Substitutions in a nanobody against an Actinomycetes carrier domain-containing protein

The starting design was a nanobody (VHH) that sat against a largely helical patch of a carrier domain-containing protein from Actinomycetes, using all three CDR loops and part of its framework. Nothing here was measured in the laboratory: all structures and outcomes are computational predictions.

Target sequence, possibly one domain of the full protein: MSENDRVLVDALTDLVRRTAYQICGEQPGVPQPEQLSDLDSFSVVQVLLELEKSTELMLLEELGSFRGSTFEELAENIVEIARDRNATPELAGRVRDLASSDQAPSA

Starting nanobody sequence: QVQLVESGGGLVQAGGSLRLSCAASGLTFRIKDMGWFRQAPGKEREFVAAIYRDGNTHYADSVKGRFTISRDNSKNTQYLQMNSLKPEDTAVYYCAAPIEDDSGSLIGGIYWGQGTQVTVSS

Here is the predicted structure of the unmutated complex.
């Protein structure tokens, strides 16, 4: 894994984690997850849909075989999807912009 | 295989109500939770509501207090009661059911229905 890929995966892992916290925080009685596999399947779908907005990738359609349990494993898969579409620079830019924002991304 | 079939969409005036139904057939033992997503023209598909096997529900902020999800497990059917409809609710509404594999693990798949159009005129 290149240094640039490592930086992108780390930033995406943080985005994935924050998104999971947001989705679970909106549900009464649902604890903050420690990893992706702590979420029920509908919450995972919601996380993926929010990430589609942030990354502009079609994650639900591309992640059909994903079987990871951690936020980092999902982030790694998203980078691979972007790489397959030659969209890694665009993804890196979006993630960087979101990390520097004081405001939540608009829906 | 599982098939999800939506019904109940249509044209309604703002402030009106519609009730959507989604019937599941086939290998329905693979379905635990059910829900609704919607997609407006030029927008990405967004979560609307979910009902879990234990009866718990969750709603997107934009529909809380106006939409009510329910299910009848004996009929493998879920319902979305939509009240106080707004033009912003105009979208294709999709029934959704996440997929578990035979070992009970969440897999990265979901069954989608074909969608039913809801149009709310001002």
């Amino acid at each position: 894994m290149s240094e640039n890929d490592r930086v992108l995966v780390d930033a995406l892992t943080d985005l994935v984690r924050r998104t999971a916290y947001q989705i679970c925080g909106e549900q009464p009685g649902v604890p903050q997850p420690e990893q992706l596999s702590d979420l029920d399947s509908f919450s995972v779908v919601q996380v993926l849909l929010e990430l589609e907005k942030s990354t502009e990738l079609m994650l639900l359609e591309e992640l059909g075989s994903f079987r990871g349990s951690t936020f980092e494993e999902l982030a790694e898969n998203i980078v691979e999807i972007a790489r397959d579409r030659n969209a890694t620079p665009e993804l890196a830019g979006r993630v960087r912009d979101l990390a520097s924002s004081d405001q939540a991304p608009s829906a | 295989q599982v098939q999800l079939v939506e019904s109940g969409g249509g044209l309604v005036q703002a402030g009106g109500s519609l009730r959507l139904s989604c019937a599941a057939s086939g290998l329905t033992f693979r379905i635990k939770d059910m829900g609704w997503f919607r997609q407006a023209p030029g927008k990405e598909r967004e979560f609307v509501a979910a009902i879990y096997r234990d009866g718990n529900t969750h709603y997107a902020d934009s529909v809380k207090g106006r939409f009510t999800i329910s299910r009848d497990n004996s009929k493998n059917t879920q319902y979305l009661q939509m009240n106080s409809l707004k033009p912003e609710d105009t979208a294709v509404y999709y029934c959704a059911a996440p997929i578990e594999d035979d070992s009970g693990s969440l897999i990265g798949g979901i069954y989608w229905g074909q969608g039913t159009q809801v149009t709310v005129s001002s």

Residues are numbered sequentially along each chain, not by an antibody scheme. The target's Phe42 lay among nanobody residues Asp33 (CDR1), Phe37 and Phe47 (framework), Ala50 and Tyr52 (CDR2), and Pro98 (CDR3). Tyr52 also touched the target's Asp40, and His58, in CDR2, touched its Gln27. From CDR3, Leu106 and Ile110 rested on the target's Val44 and Val45, while the framework reached target residues Val45, Gln46, Leu49 and Lys53. Each mutant was made from, and compared with, the best design up to that point, called the reference. Substitutions always refer to the nanobody.

The first mutant, G35H/H58Y/L106F, gave a large predicted loss. In the reference, Gly35 of CDR1 grazed the target's Phe42, while His58 lay on Gln27 and Leu106 on Val44. The mutant could not be placed reliably on the target, so its contacts are unknown. All three side chains grew, which makes crowding plausible, but none can be singled out.

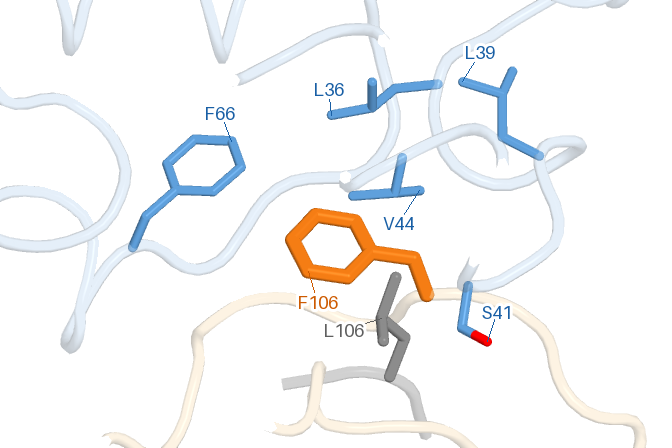
L106F near target residues Leu36, Val44 and Phe66, with the old side chain in gray, the new one in orange and the target's residues in blue. The close-ups each come from a single predicted structure, whose polar contacts are dashed; some don't hold up in repeat predictions, and the text doesn't count them.

H58N on its own was predicted to be neutral. Asn58 lay against the target's Gln27 just as histidine had, suggesting that this contact did not need a ring and that a smaller polar group would serve. The starting design remained the reference.

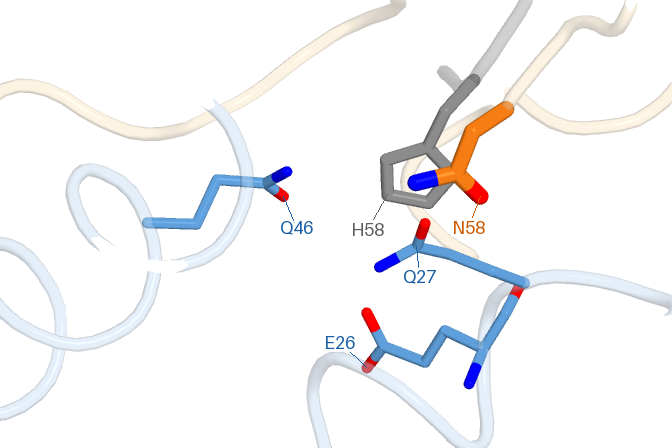
H58N beside target residues Glu26, Gln27 and Gln46.

With G104T/S105A, in CDR3, predicted affinity rose, and this mutant became the reference. Neither original residue had made a lasting contact. Now Thr104 hydrogen-bonded to the target's Arg67, and Ala105 brushed Phe66 and Arg67. Further along CDR3, Leu106 gained a backbone-to-backbone hydrogen bond with the target's Phe66, and Ile107 met its Leu63. Replacing a flexible glycine may have helped settle CDR3 against this target loop, though the two substitutions were not separated. The gain came even though the nanobody's Phe47 left Phe42 and its Glu44 approached the like-charged Glu52 of the target.

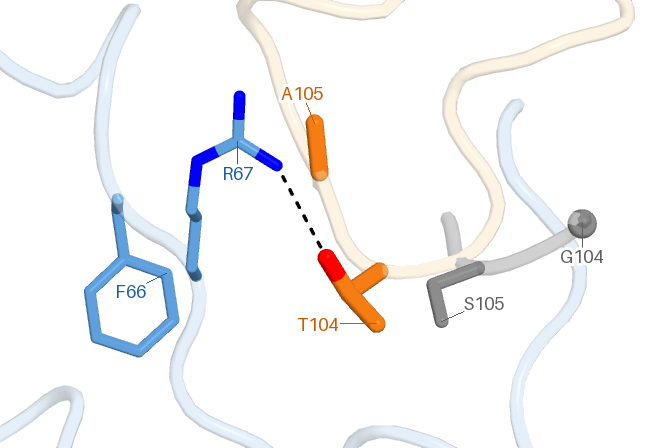
G104T/S105A by target residues Phe66 and Arg67, with the old nanobody laid onto the new pose.

P98F produced a predicted gain and was carried forward. In the reference, Pro98 touched only the target's Phe42, whereas Phe98 spread across Ser41, Phe42 and Val45. The larger aromatic side chain probably covered this mostly nonpolar surface more fully. Around it, the nanobody's Asp33 gained a hydrogen bond to Ser41, Ala96 met Phe42 and Ala105 met Ser65, and the two glutamates were no longer close. The nanobody did give up a backbone hydrogen bond from Gly108 to the target's Gly64, and a contact from Ile110 to Ser41.

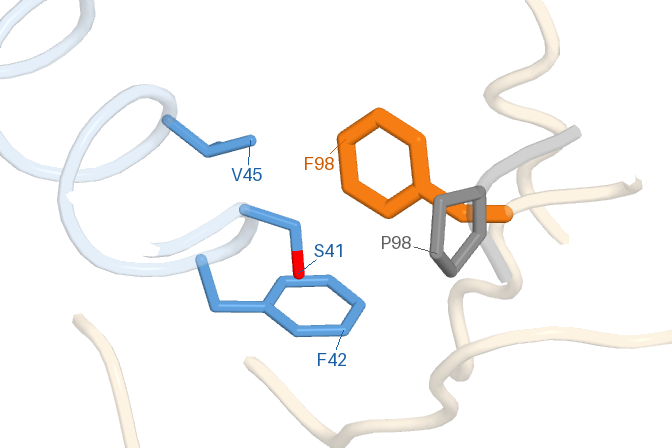
P98F with target residues Ser41, Phe42 and Val45.

D33L/A105Y was predicted to be strongly deleterious. Asp33 had hydrogen-bonded to the target's Ser41 while lying against Phe42, and Ala105 had rested on Ser65. No dependable pose emerged for the mutant. A leucine side chain cannot make that hydrogen bond, and tyrosine needs much more room than alanine, so either could have been responsible.

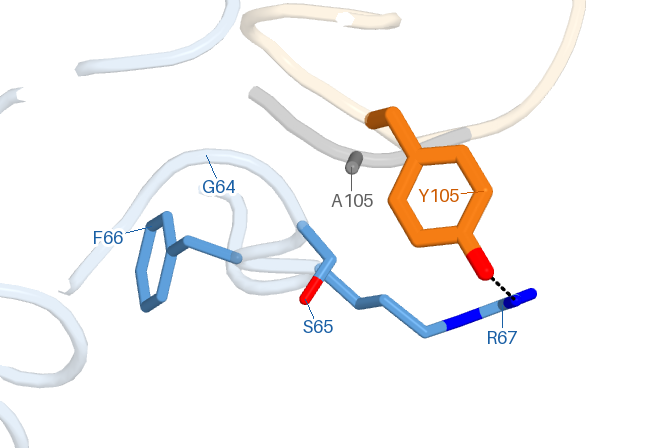
A105Y beside the target loop from Gly64 to Arg67.

Predicted binding was also far weaker for D33Y/I110T, whose position on the target was uncertain. Ile110 had only skimmed the target's Val45, so there was more to lose at Asp33, where a bulky ring replaced the short partner of Ser41. That points to position 33, without excluding an effect of the polar threonine.

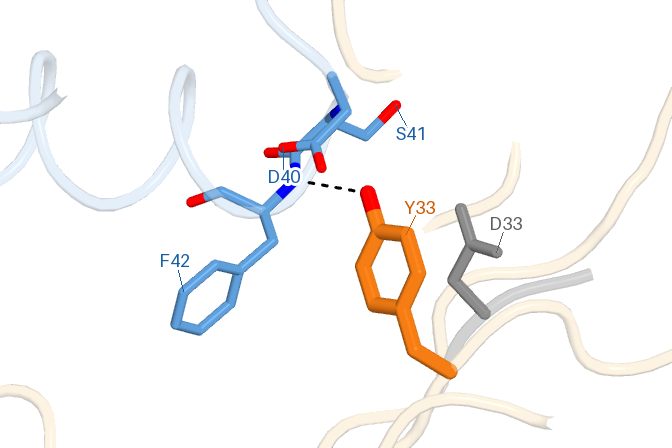
D33Y near target residues Asp40, Ser41 and Phe42.

Y52W/T104P/I110V made the modelled interaction much weaker. Trp52 still touched the target's Phe42 but lost both the hydrogen bond and the packing that tyrosine had made with Asp40. Pro104 lay against the target's Arg67 without threonine's hydrogen bond. Val110 packed against Val45 and the nanobody's Ile107 reached Gly64, but these small additions evidently did not offset the lost polar contacts or any strain that proline put on the loop.

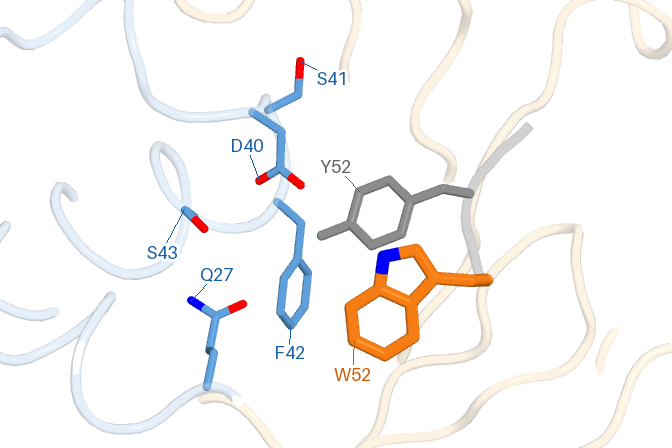
Y52W among target residues Gln27, Asp40 and Phe42.

The single substitution T104F left predicted affinity about the same and was not kept. Phe104 made only a glancing contact with the target's Arg67, in place of threonine's hydrogen bond. That bond therefore seemed dispensable, and the earlier gain from G104T/S105A may have owed more to how the loop lay.

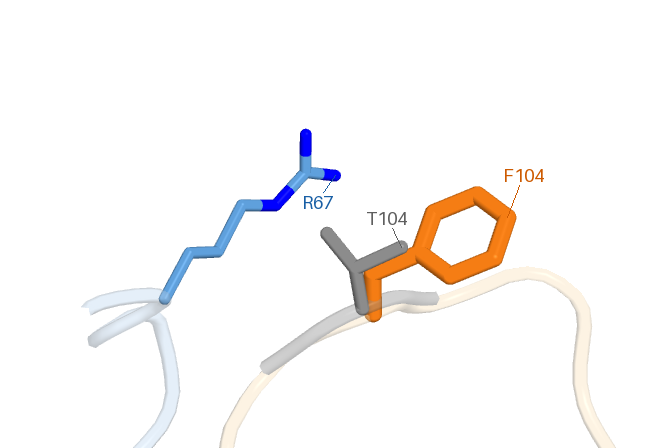
T104F next to the target's Arg67.

For Y52N/S103Q/L106R, predicted affinity fell sharply. Asn52 no longer held the target's Asp40 or Phe42, and Gln103, like serine before it, hardly reached Arg67. Leu106 had sat among the target's Leu36, Val44 and Phe66, a nonpolar site poorly suited to a charge. Arg106 instead touched Ser37 and hydrogen-bonded to the backbone of Leu39, and the backbone bond to Phe66 was gone. The nanobody shifted, its Ile107 moving from Leu60 to Val44 and Phe66, and its His58 leaving Gln27. Disturbing positions 52 and 106 together probably explains the size of the loss.

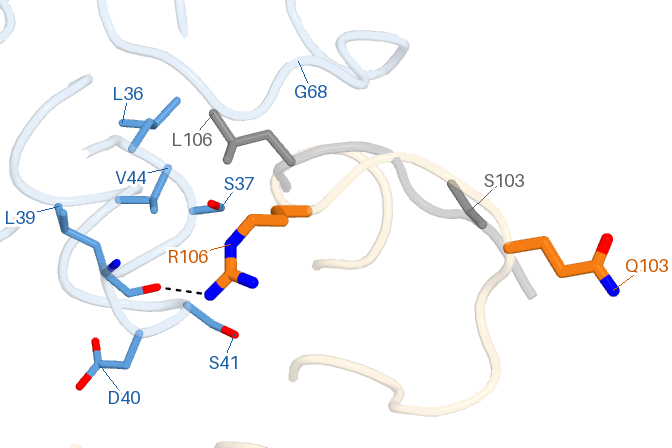
S103Q/L106R with target residues including Leu36, Ser37, Leu39 and Val44.

D33Y/L106V gave a large predicted loss, with no reliable pose from which to read contacts. It removed the aspartate that bonded to the target's Ser41 and shortened the leucine that spanned Leu36, Val44 and Phe66. Both changes altered well-engaged residues, and their effects could not be told apart.

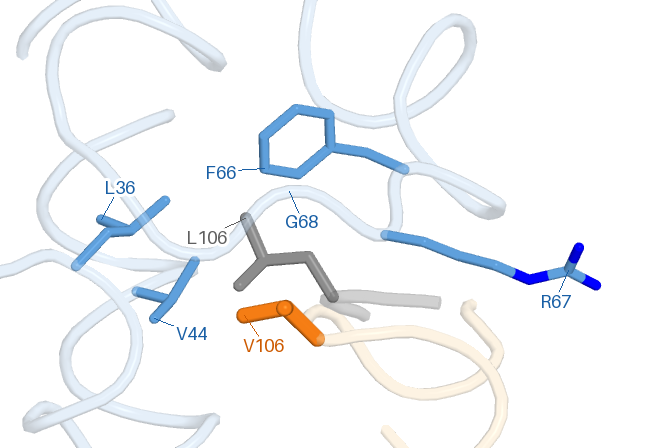
L106V near target residues Leu36, Val44 and Phe66.

The modelled interaction became far weaker with D33Y/A50G/A96P as well, and the placement was again uncertain. All three original residues, one from each CDR, had touched the target's Phe42. Added bulk at 33, a missing methyl group at 50 and a constrained backbone at 96 could each have distorted the pocket around that ring.

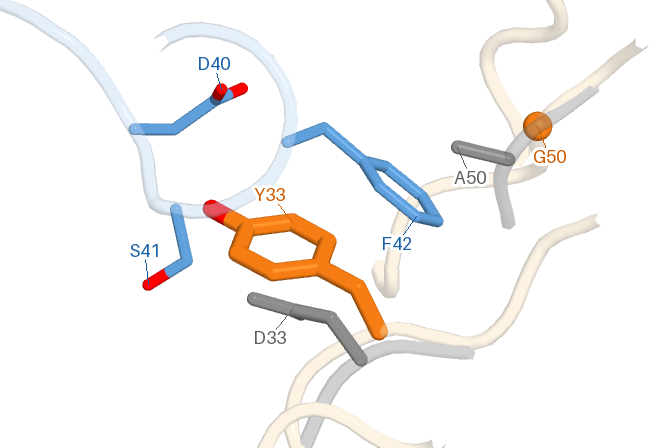
D33Y/A50G around target residues Asp40, Ser41 and Phe42.

D33N/Y52L/F98L was predicted to be highly deleterious and yielded no trustworthy complex. Asparagine is close to aspartate in shape, but the two leucines removed aromatic rings that had flanked the target's Phe42, along with the hydroxyl suited to bonding with Asp40. The result therefore said little about whether position 33 needed its charge.

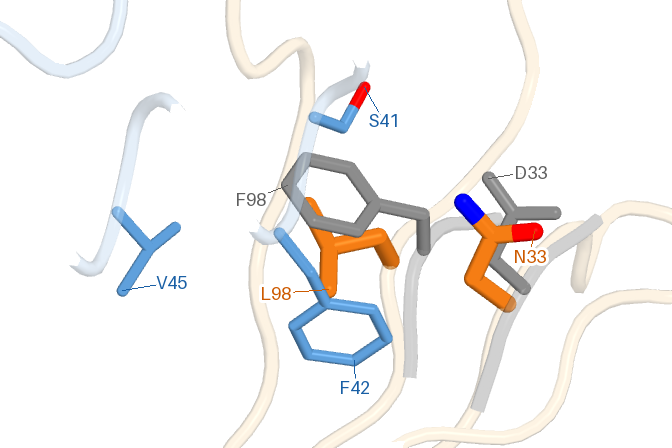
D33N/F98L with target residues Ser41, Phe42 and Val45.

Y52R alone caused a large fall in predicted affinity. Arg52 formed a salt bridge with the target's Asp40 but lost tyrosine's packing against Asp40 and Phe42, and the only addition elsewhere was the nanobody's Ile107 touching Gly64. An exposed salt bridge often gains little, because both charges are already well hydrated. Here it apparently could not replace a ring that covered Phe42 while presenting a hydroxyl to Asp40.

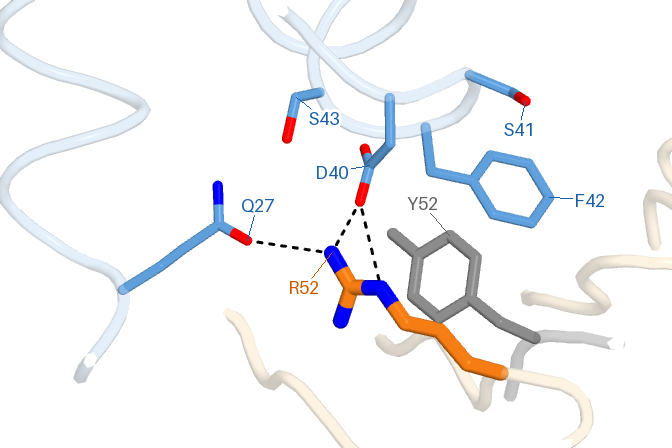
Y52R near target residues Gln27, Asp40 and Phe42.

A50F/A105N/L106V came out neutral in the prediction and was not adopted. The pose shifted, with Phe50 covering the target's Ser41 and Phe42, and Asn105 lying along Phe66 and Arg67 while hydrogen-bonding to the backbone of Gly68. Val106 touched Ser41 and Val44 but had lost Leu36 and Phe66. The framework's Arg45 gained a salt bridge to the target's Glu52 and contacts with Leu49 and Leu60, while the nanobody's Asp33 and Phe37 left Phe42 and its His58 left Gln27. Gains and losses seemed to cancel, so valine at 106 was tolerable in at least this setting.

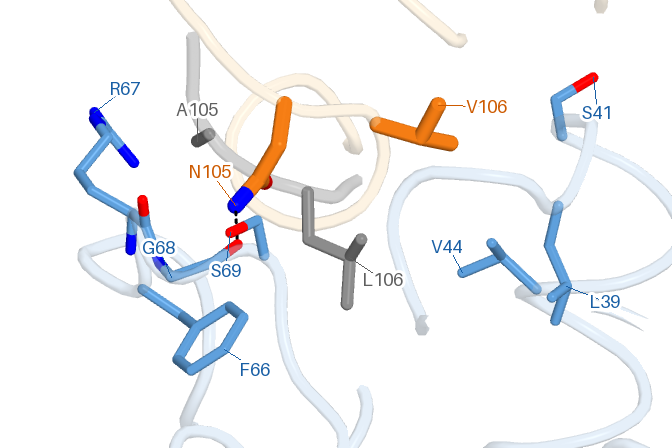
A105N/L106V with target residues including Ser41, Val44, Phe66, Arg67 and Gly68.

Predicted binding was weaker with A96I/A105S/I110F. Position 96 moved from the target's Phe42 to Val45, position 105 moved from Ser65 to Arg67, and Phe110 reached both Val45 and Leu60. The nanobody shifted and gained contacts, including a salt bridge from its Asp101 to Arg67, but its Asp33 and Thr104 lost their hydrogen bonds and its His58 left Gln27. The bulkier residues at 96 and 110 may have pushed it out of a better fit.

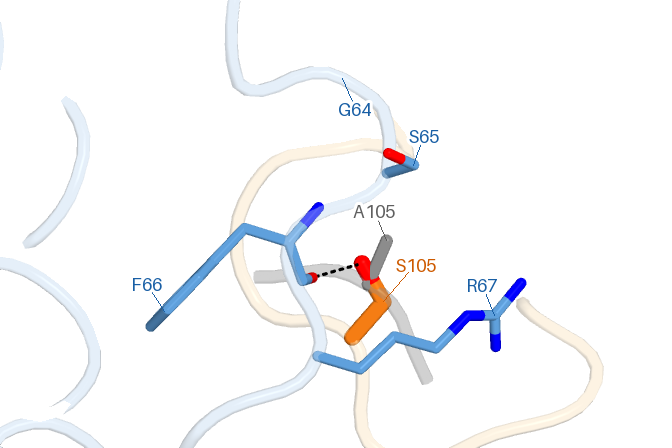
A105S beside the target loop from Gly64 to Arg67.

F98P/L106S/I107L led to a predicted loss. Restoring proline gave up the contact with the target's Val45, and Ser106 only grazed Gly64 and Phe66. Leu107, whose predecessor had lain on Leu48 and Leu60, kept Leu48 and moved onto Leu36, Val44 and Phe66, the site vacated by Leu106. The nanobody also lost the hydrogen bonds from Asp33 and Thr104 and the packing of Ala96 on Phe42. Reversing the favorable P98F probably contributed, and the neighboring leucine may have only partly made up for serine at 106.

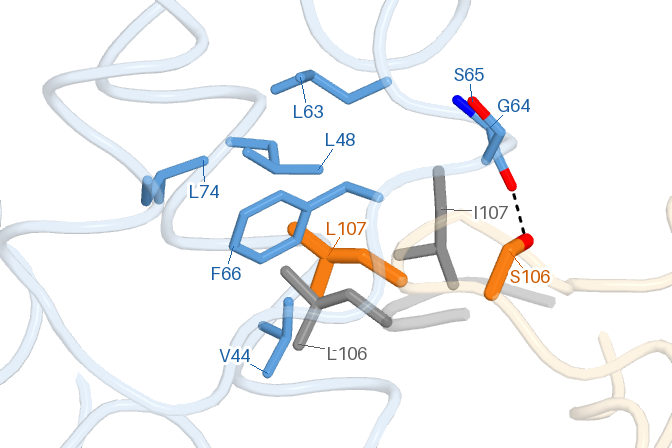
L106S/I107L with target residues including Val44, Leu48, Leu63 and Phe66.

H58S/I107L/I110L was predicted to be beneficial and became the reference. By this stage His58 both touched and hydrogen-bonded to the target's Gln27, and the smaller Ser58 kept the hydrogen bond alone. Leu107 lay on the target's Leu48 and Leu60 as isoleucine had, and Leu110 still only skimmed Val45. These contacts do not explain the gain. Leucine's different branching might have suited the loop, but no substitution was isolated.

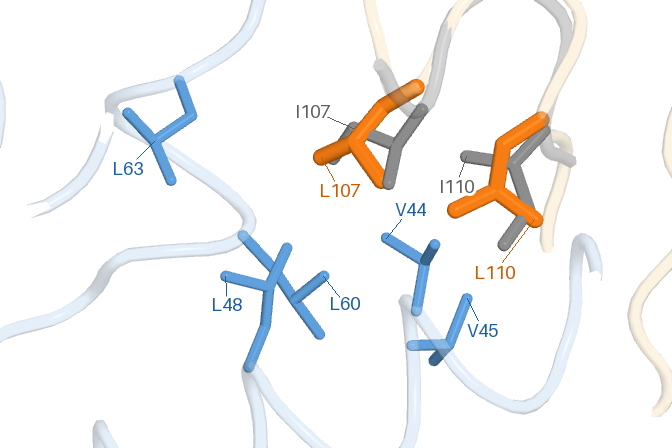
I107L/I110L with target residues Val44, Val45, Leu48, Leu60 and Leu63.

G35W/Y52K weakened the modelled interaction greatly. Trp35 pressed against the target's Phe42, Val45 and Gln46, where glycine had left space. Lys52 replaced tyrosine's hydrogen bond to Asp40 with a salt bridge, bonded to Gln27 and still touched Phe42. However, the pose shifted, and the nanobody's Phe37, Phe47 and Ser58 lost their contacts with Phe42, Gln46 and Gln27, respectively. Tryptophan may have wedged the surfaces apart, although losing Tyr52 could have been enough by itself.

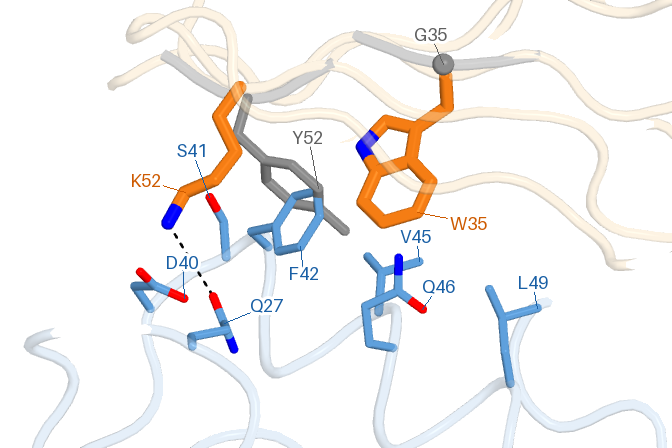
G35W/Y52K with target residues including Gln27, Asp40, Phe42 and Val45, with the old nanobody laid onto the new pose.

With Y52D/S103A, predicted affinity fell. Asp52 made no lasting contact, giving up the target's Asp40 and Phe42, and the nanobody's Ser58 lost its hydrogen bond to Gln27. Ala103 remained as marginal to the target's Arg67 as serine had been. The likelier cause was position 52, where a short acid could not cover Phe42 and would tend to be repelled by Asp40.

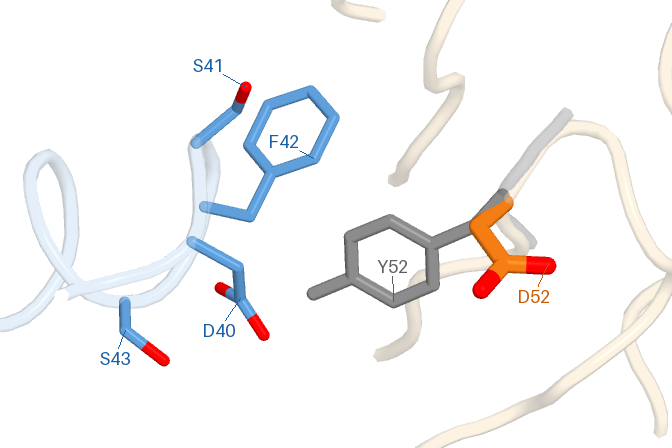
Y52D near target residues Asp40, Ser41, Phe42 and Ser43.

The best design overall carried H58S/P98F/G104T/S105A/I107L/I110L. Its predicted binding was far stronger than that of the starting design, and its interface was modelled with confidence.

Final nanobody sequence: QVQLVESGGGLVQAGGSLRLSCAASGLTFRIKDMGWFRQAPGKEREFVAAIYRDGNTSYADSVKGRFTISRDNSKNTQYLQMNSLKPEDTAVYYCAAFIEDDSTALLGGLYWGQGTQVTVSS

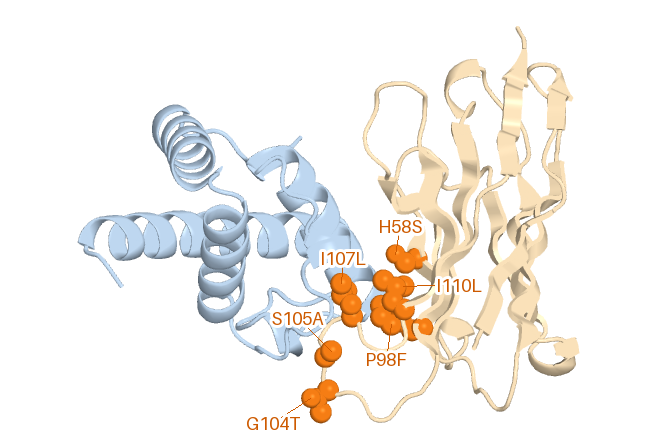
The final complex, with the target in pale blue, the nanobody in pale orange and the side chains that differ from the start as orange spheres.

Against this target, the predictions favored a close-fitting pocket around its Phe42, formed by the nanobody's Asp33, Phe37, Ala50, Tyr52, Ala96 and Phe98. The clearest preferences, each supported by a single substitution, were phenylalanine over proline at 98, reaching the target's Ser41 and Val45, and tyrosine over arginine at 52, combining a ring on Phe42 with a hydrogen bond to Asp40. Every mutant that replaced Tyr52 or Asp33, or enlarged Gly35, was predicted to bind more weakly, although 33 and 35 were never changed alone.

Beyond that pocket, the predictions favored nonpolar CDR3 side chains, with leucine at 106 against the target's Leu36, Val44 and Phe66, and leucine at 107 against Leu48 and Leu60. The favored pose paired the backbone of 106 with that of Phe66 and kept the framework's Phe37, Phe47 and Trp112 on the helix bearing Val45, Gln46 and Leu49. Position 58 accepted small polar residues facing the target's Gln27, and 104 tolerated either threonine or phenylalanine. The changes to avoid, on these predictions, were a charge at 52 even when it made a salt bridge, bulk at 33 or 35, and, less certainly, a polar or charged residue at 106.